User: A leucine on one helix of this hemerythrin family protein from Candidatus Scalindua sp. lies beneath a cluster of hydrophobic minibinder side chains.

Target: MIDRKDIHRTYASLINEAQENIISTVDKAIEEMQRQKSSNELERVLSNITKDTNRHFTSEEAYLKDFKYPEYHYHKEEHQDFSTKALAYGKIIPNSDSQTANEILDYLKKWLVRHFQGTDNKSIKYFYNYSEVI

Starting minibinder: SEERRAAREVLGVRTLADLERVAADMSNPRALARAARQEARAYARELRRKGGPPSPEERRRADLLDYLAYVAFFDANFGPLGKRLMLAVVRRSD

The two are predicted to dock like this:
């Protein structure tokens, strides 16, 4: 019989690795933009960041739903907010100077860090203390 | 359909070795996770209707269905690393 805490510990480990990979990708994009690559390449990089982030969000939402996390809808709304903002900024970056592009990437990074350290961490703590079933 | 194929694969898992063979080559982990979870819930309902404590064989069957459901779920949502980590949990729990 599986210990429920081992399931949640495994989930937390996978989430933490995904979060670290996403932040590393954003940091590399900021470094690349500081070396003044073309605006078209930055659009592609932002598109890849958005796809990786949305894949992570989908996996997280599946877990939250299956374990009946009480704040599932609020958590999903935060994900939708990021996706809406990232899409909007992706349209702006190709016509932006490097300072504006850097500010956009920095904003998205700060949003992600805040979400990972706050909202995601809250769900992981919930699962350790209160989760009943899958 | 993929659902019927997944259901047949679930019914074929009778040992941990069977589970590991299925886990090694899951063509549709999401369908397998759904089928395993559905069967685990159906079996749990059957055991409750029967009453009394489950036999060792019944406990074993219930455990294997849960194991398969979790391994497939983690593969579907977290890929090969998720599968490997969950298999390690299953091996420790069995």
């Amino acid at each position: 019989m599986i210990d429920r805490k081992d399931i949640h510990r495994t989930y937390a480990s996978l989430i933490n690795e995904a979060q670290e990979n996403i932040i590393s990708t954003v940091d590399k994009a900021i470094e690349e933009m500081q070396r003044q690559k073309s605006s078209n390449e930055l659009e592609r990089v932002l598109s890849n960041i958005t796809k990786d982030t949305n894949r992570h969000f989908t996996s997280e939402e599946a877990y939250l739903k299956d374990f009946k996390y009480p704040e599932y809808h609020y958590h999903k709304e935060e994900h939708q907010d990021f996706s809406t903002k990232a899409l909007a900024y992706g349209k702006i970056i190709p016509n932006s100077d490097s300072q504006t592009a850097n500010e956009i990437l920095d904003y998205l990074k700060k949003w992600l860090v805040r979400h990972f350290q706050g909202t995601d961490n809250k769900s992981i703590k919930y699962f350790y203390n209160y989760s009943e079933v899958i | 359909s993929e659902e019927r194929r997944a259901a047949r694969e679930v019914l074929g898992v009778r040992t941990l070795a069977d589970l590991e063979r299925v886990a090694a080559d899951m063509s549709n982990p999401r369908a397998l996770a759904r089928a395993a979870r559905q069967e685990a819930r159906a079996y749990a309902r059957e055991l409750r209707r029967k009453g009394g404590p489950p036999s060792p064989e019944e406990r074993r069957r219930a455990d294997l269905l849960d194991y398969l459901a979790y391994v497939a779920f983690f593969d579907a949502n977290f890929g090969p690393l998720g599968k490997r980590l969950m298999l390690a949990v299953v091996r420790r729990s069995d």

How do they meet?

Model: That leucine is the target's L14. Binder helices 4 and 5 cover it and a surface including the target's I2, I7, Y11 and Y63. All structures and outcomes here come from computation rather than experiment. Substitutions are always in the binder, and the partners they touch belong to the target.

User: What does L85K do?

Model: L85, on helix 5, rests against T10 and L14. The design scores above the start and becomes the current lead. Lysine still touches L14 and hydrogen-bonds to S13, so a long stem with a polar tip probably suits this spot. Binder R37 also gains a salt bridge to target D66.

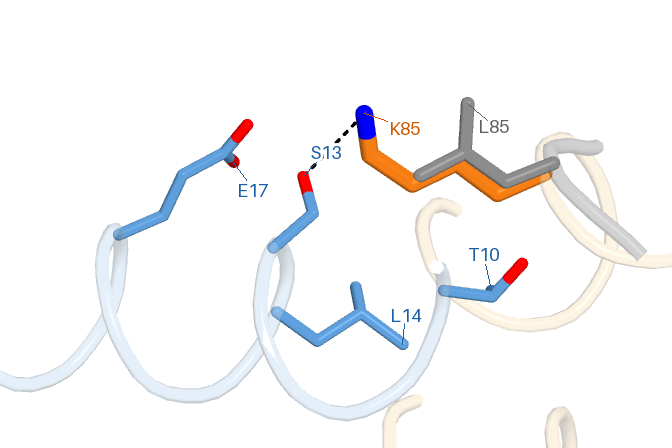
L85K, with the old side chain gray, the new one orange, and target T10, S13, L14 and E17 blue. Dashes in these pictures mark polar contacts in a single prediction; the text follows the consensus of the predictions, so the two can differ.

User: And R37E?

Model: This reverses the helix 3 charge that pairs with target D66. It scores level with the current lead and is not kept. Glutamate puts like charges together, which suggests that the bridge contributes little.

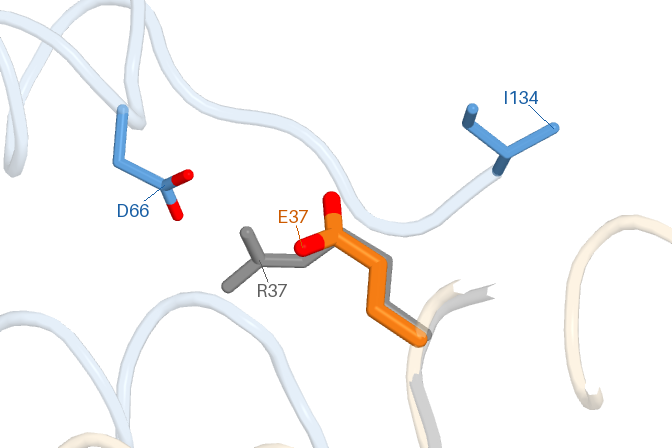
R37E beside target D66 and I134.

User: How about Y70L+F73Y+L81P?

Model: On helix 4, Y70 touches I2 and I7, and F73 touches Y63 and D66; on helix 5, L81 meets L14. Scoring above the current lead, this design replaces it. L70 keeps its partners, P81 only grazes L14, and Y73 adds contact with F67 and a hydrogen bond to D66. The new hydroxyl may help, but its effect is not isolated. Binder R37 loses its bridge.

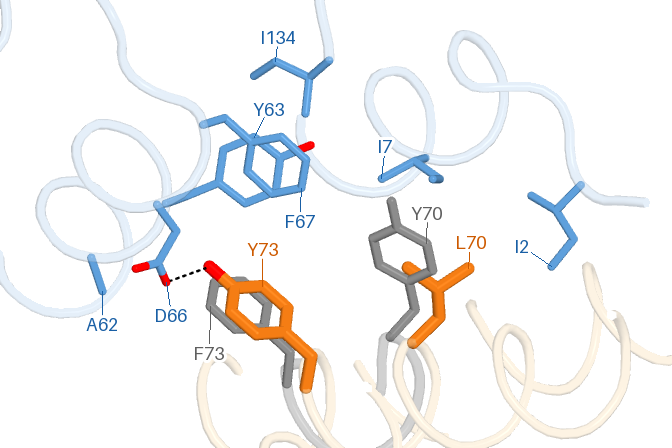
F73Y and Y70L with target I2, I7, Y63, D66 and F67.

User: What about Y67P+Y73I+V90R?

Model: Y67 hydrogen-bonds to M1's backbone and touches I2, Y73 bonds to D66, and V90 brushes I2. The design scores far below the current lead, with no reliable placement on the target. Proline may disrupt helix 4.

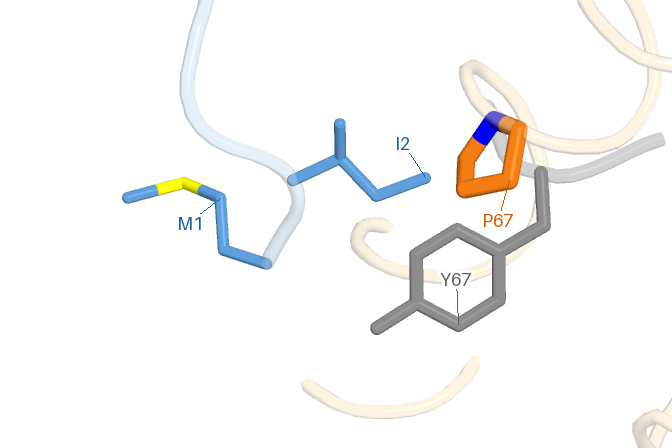
Y67P laid onto the earlier design's pose, near target M1 and I2.

User: And Y73F+F78L+K85R+V90Y?

Model: Alongside Y73 and V90, this alters F78, which nestles among Y11, L14, S59 and Y63, and K85, which now reaches E17 as well as S13 and L14. It scores far below the current lead. No dependable complex emerges, so blaming the lost ring at 78 is tentative.

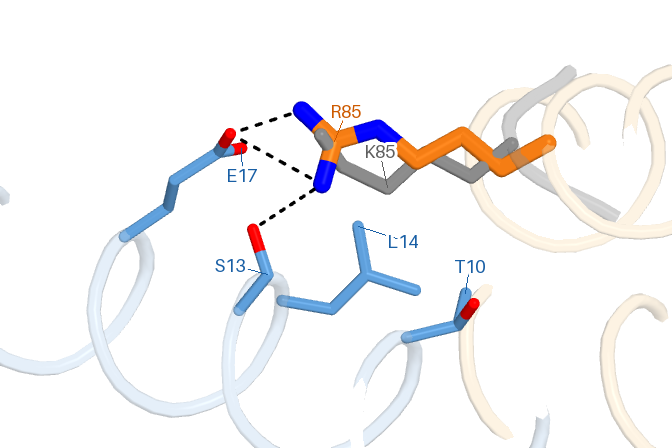
K85R with target T10, S13, L14 and E17.

User: What does E9R do?

Model: E9, on helix 1, has no lasting target contact. The result ties with the current lead, which stays. Arginine finds no partner either.

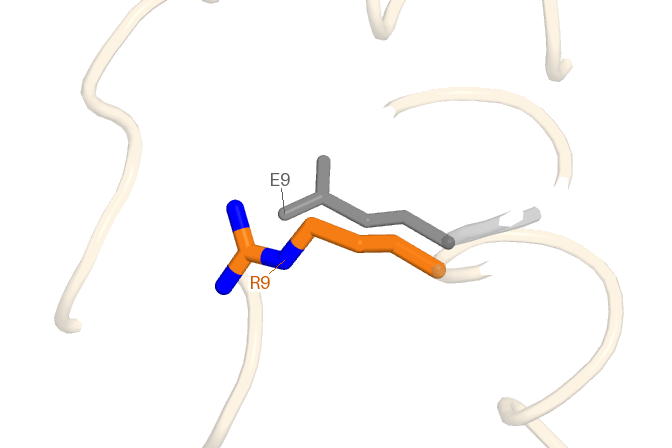
E9R, with no target residue close enough to draw.

User: How does D63R+F78E+G82W+K85N fare?

Model: D63 skims M1, G82 skims L14, and F78 and K85 both lean on L14. The design scores far below the current lead, and its position is uncertain. A charge in F78's largely hydrophobic niche could be costly, as could tryptophan's bulk at 82.

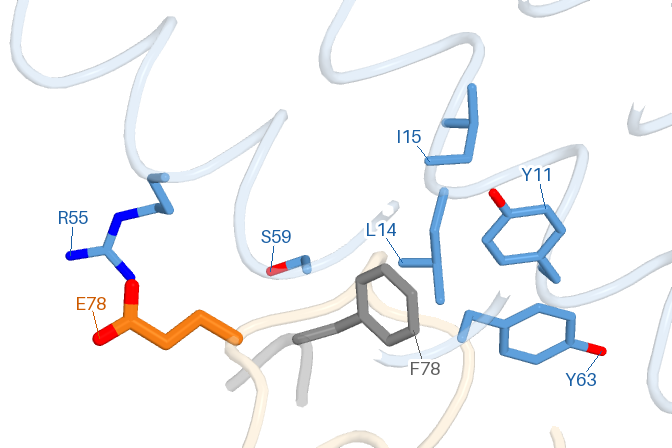
F78E laid onto the earlier design's pose, among target Y11, L14, S59 and Y63.

User: And D63S+K85L+S93K?

Model: D63 and S93 lightly touch the target's N-terminus, while K85 engages S13, L14 and E17. This one scores below the current lead. S63 changes little, and K93 gains packing and a bridge to D6, but L85 retains only L14. Losing the polar contacts at 85 is the likely cost, mirroring L85K.

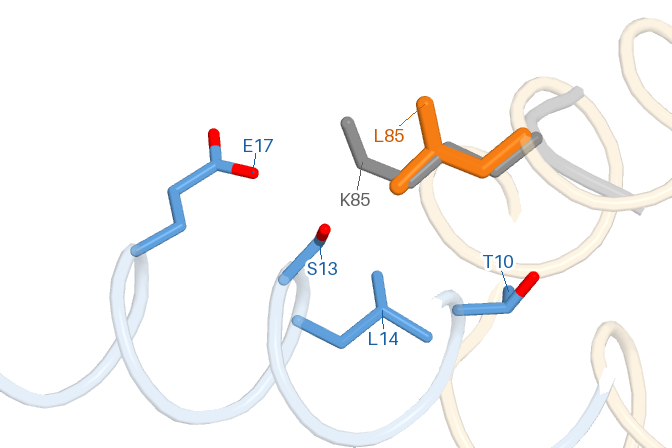
K85L with target S13, L14 and E17.

User: What happens with Y67F?

Model: Y67 bonds to M1's backbone and lies against I2. The design scores about even with the current lead and is set aside. Phenylalanine keeps I2 without the hydrogen bond, so the hydroxyl seems dispensable.

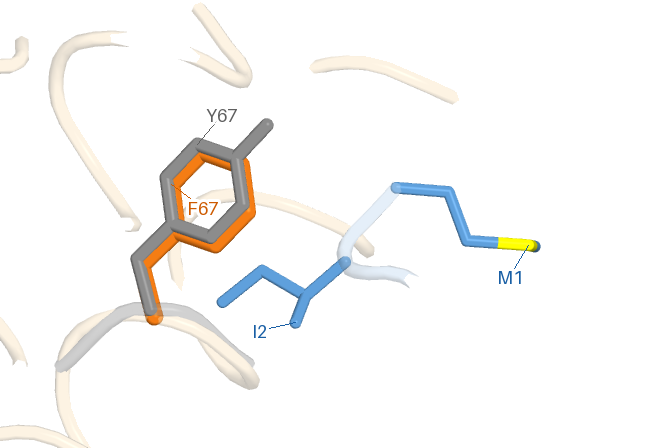
Y67F beside target M1 and I2.

User: And P81K+G82K+K85E?

Model: P81 and G82 hardly reach L14, and K85 pairs with E17. The combination scores far below the current lead, without a trustworthy binding arrangement. E85 may repel target E17, and K82 may crowd the interface.

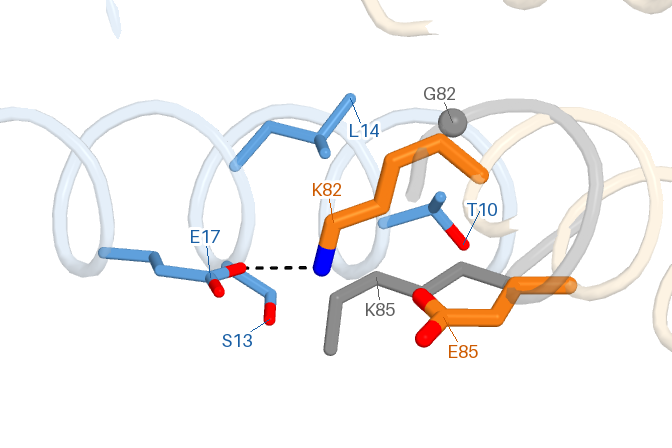
K85E and G82K with target S13, L14 and E17.

User: How about M26P+Y73W+D75P?

Model: M26, in a loop, and D75, on helix 4, lack steady partners; Y73 meets Y63, D66 and F67. It scores far below the current lead and cannot be placed with confidence. A helix distorted by proline or an oversized ring could be responsible.

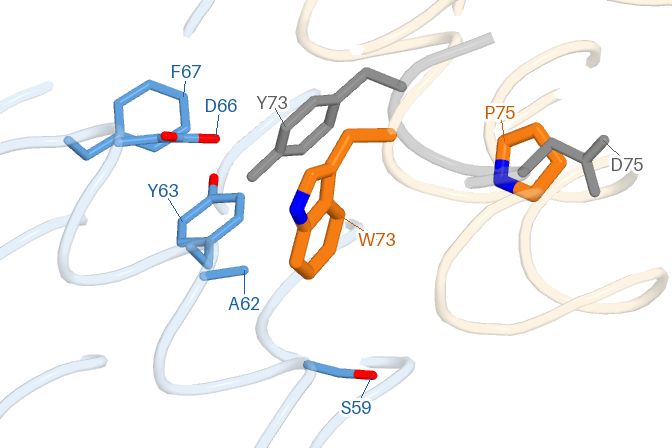
Y73W and D75P with target Y63, D66 and F67.

User: What does E9R+D66R+D75E+P81K do?

Model: The binder's E9, D66 and D75 make no steady contacts, and P81 grazes L14. This design scores above the current lead and takes its place. K81 lies along L14 and forms a salt bridge with E17, while R66 just brushes M1, and R9 and E75 remain unengaged. Binder Y67 shifts its hydrogen bond to I2's backbone, and M86 and V90 also settle against I2. K81 plausibly helps by matching a hydrophobic patch with an acidic edge, though it is not tested alone.

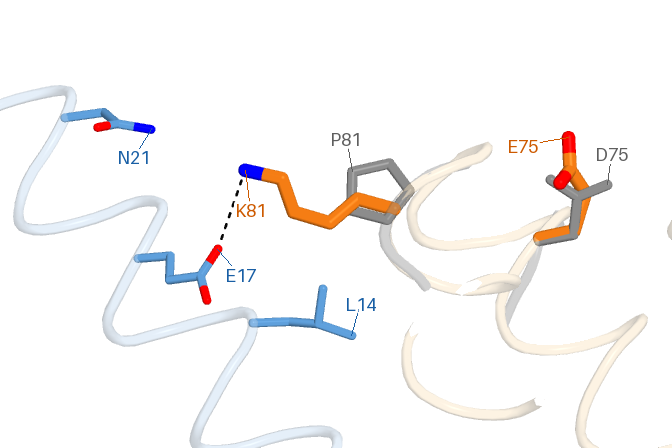
P81K and D75E with target L14, E17 and N21.

User: And R45K+Y73F+N77Y?

Model: R45, on helix 3, has no regular partner; Y73 hydrogen-bonds to D66, and N77 to S59. The design scores on a par with the current lead, which stands. Both new rings touch A62, and Y77 keeps a bond to S59 through its own backbone. Added packing may offset the lost polar contacts.

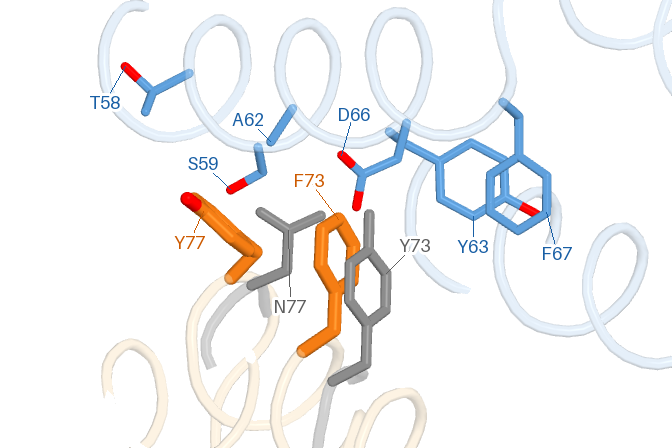
Y73F and N77Y with target S59, A62, Y63 and D66.

User: What about N77L+G82W+V89N?

Model: N77 bonds to S59, G82 sits close to L14, and V89 touches I2. This scores far below the current lead, leaving no credible pose. Every design that enlarges G82 has fallen sharply, which hints at limited room, although other substitutions always accompany it.

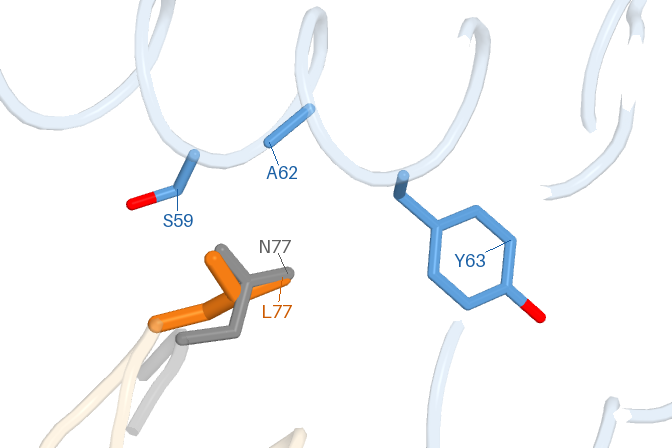
N77L beside target S59, A62 and Y63.

User: And Y67K+L70V+F78V+V90P?

Model: Y67 and V90 contact I2, L70 contacts I7, and F78 fills the niche by Y11. The result scores far below the current lead, and its contacts are unresolved. Valine may underfill that niche, and proline may bend helix 5.

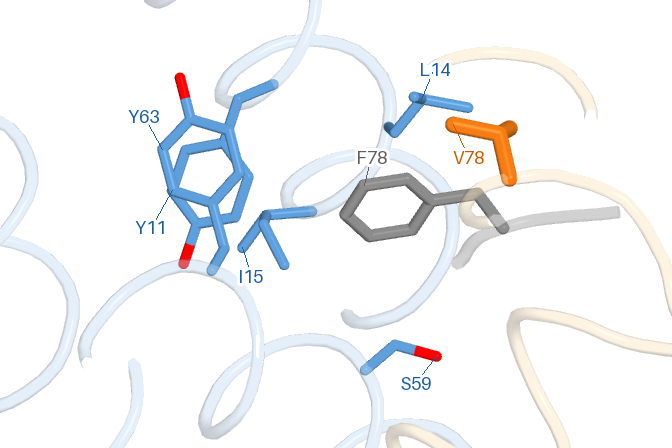
F78V laid onto the earlier design's pose, among target Y11, L14, S59 and Y63.

User: How does N77R+K85R+S93D fare?

Model: N77 holds S59, K85 engages S13, L14 and E17, and S93 rests on M1 and I2. It scores level with the current lead and is not adopted. R77 keeps the backbone bond and bridges to D66, D93 bonds to M1's backbone, and R85 preserves lysine's partners. Either long, positive side chain appears to serve at 85.

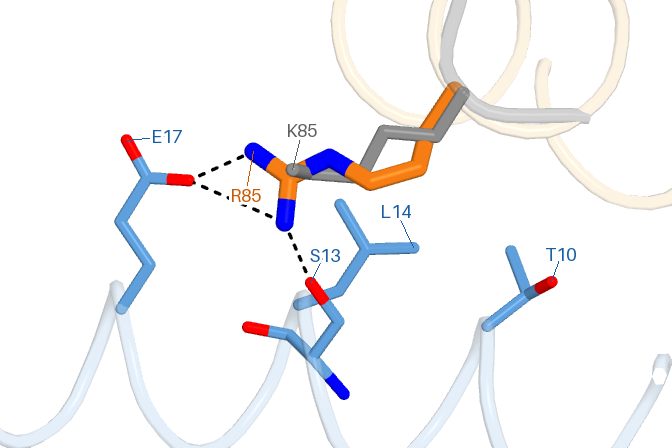
K85R among target T10, S13, L14 and E17.

User: What about L70F+Y73M+K85H?

Model: L70 touches I7, Y73 spans Y63, D66 and F67, and K85 links S13, L14 and E17. The design scores below the current lead. F70 adds V133 and M73 reaches I134, but M73 gives up Y63 and D66, and H85 keeps only L14. Those losses probably outweigh the gains.

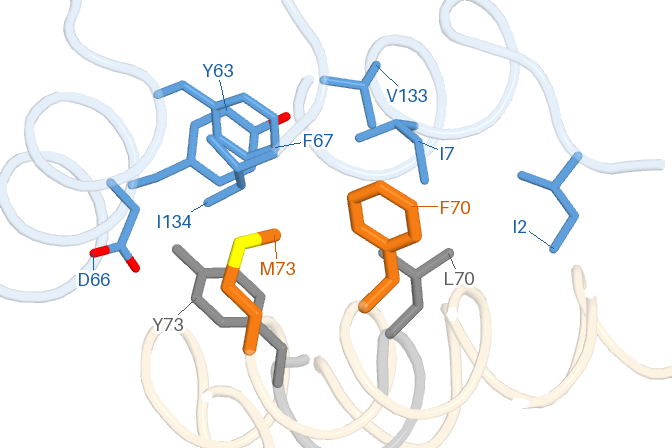
Y73M and L70F with target I7, Y63, D66, F67, V133 and I134.

User: And D25E+Y67K+N77R?

Model: Loop residue D25 has no stable partner, Y67 bonds to I2's backbone, and N77 bonds to S59. It scores much like the current lead, which is retained. E25 stays unengaged, K67 still touches I2, and R77 bridges to D66. Positions 67 and 77 thus seem tolerant.

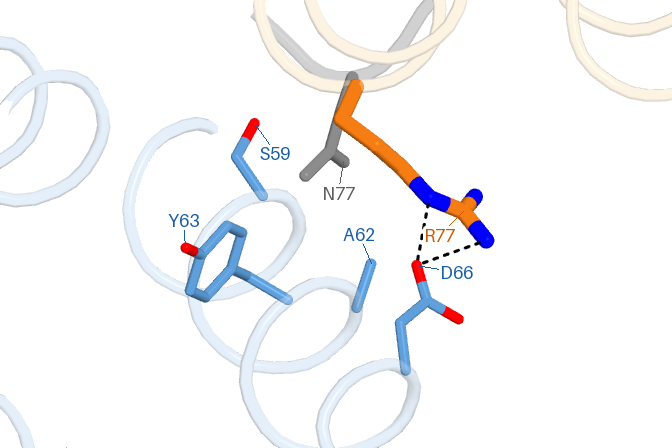
N77R with target S59, A62 and D66.

User: What does R66H+Y73F+F78V+K85R do?

Model: R66 grazes M1, Y73 bonds to D66, F78 contacts Y11, L14, S59 and Y63, and K85 pairs with E17. The design scores far below the current lead. H66 has no steady partner, F73 still packs, and R85 keeps lysine's contacts, but V78 reaches only L14. Since Y73F and K85R each appear in designs that hold level, the smaller side chain at 78 is the likeliest cause.

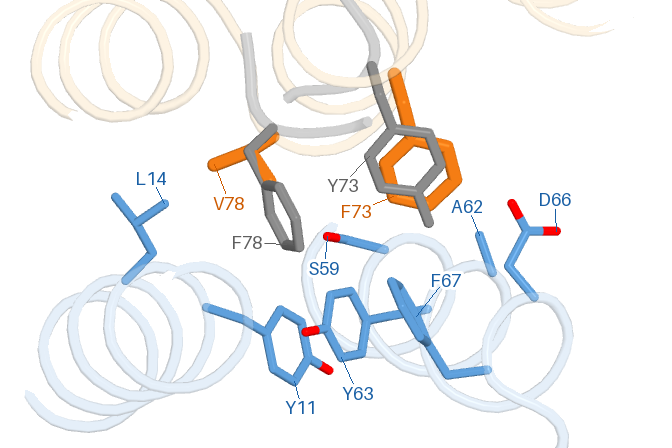
Y73F and F78V with target Y11, L14, S59, Y63 and D66.

User: Which design is best overall?

Model: The one carrying E9R+D66R+Y70L+F73Y+D75E+L81K+L85K scores far above the start, with a confidently predicted interface.

Its sequence: SEERRAARRVLGVRTLADLERVAADMSNPRALARAARQEARAYARELRRKGGPPSPEERRRADLLRYLALVAYFEANFGPKGKRKMLAVVRRSD

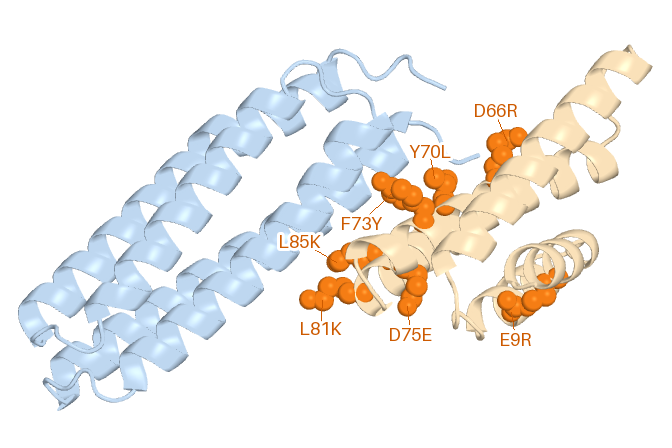
The final complex, with the target pale blue, the binder pale orange, and side chains that differ from the start as orange spheres.

User: What does this target want from a binder?

Model: The predictions favor an aromatic center on binder helix 4: F78 against the target's Y11, L14 and Y63, and tyrosine or phenylalanine at 73 against its Y63 and D66. Binder F74 covers I7, T10, Y11 and L14, though it is never varied, and L70 adds contact with I7.

On helix 5, they favor long, positive side chains that cross the target's L14 toward its S13 and E17: lysine or arginine at 85, and probably lysine at 81. Binder positions 67 and 77 accept several side chains.

Judging mostly from combined substitutions, predicted binding is best preserved by avoiding smaller or charged residues at 78, bulk at 82, residues that give up the polar contacts at 85, and proline at 67, 75 or 90.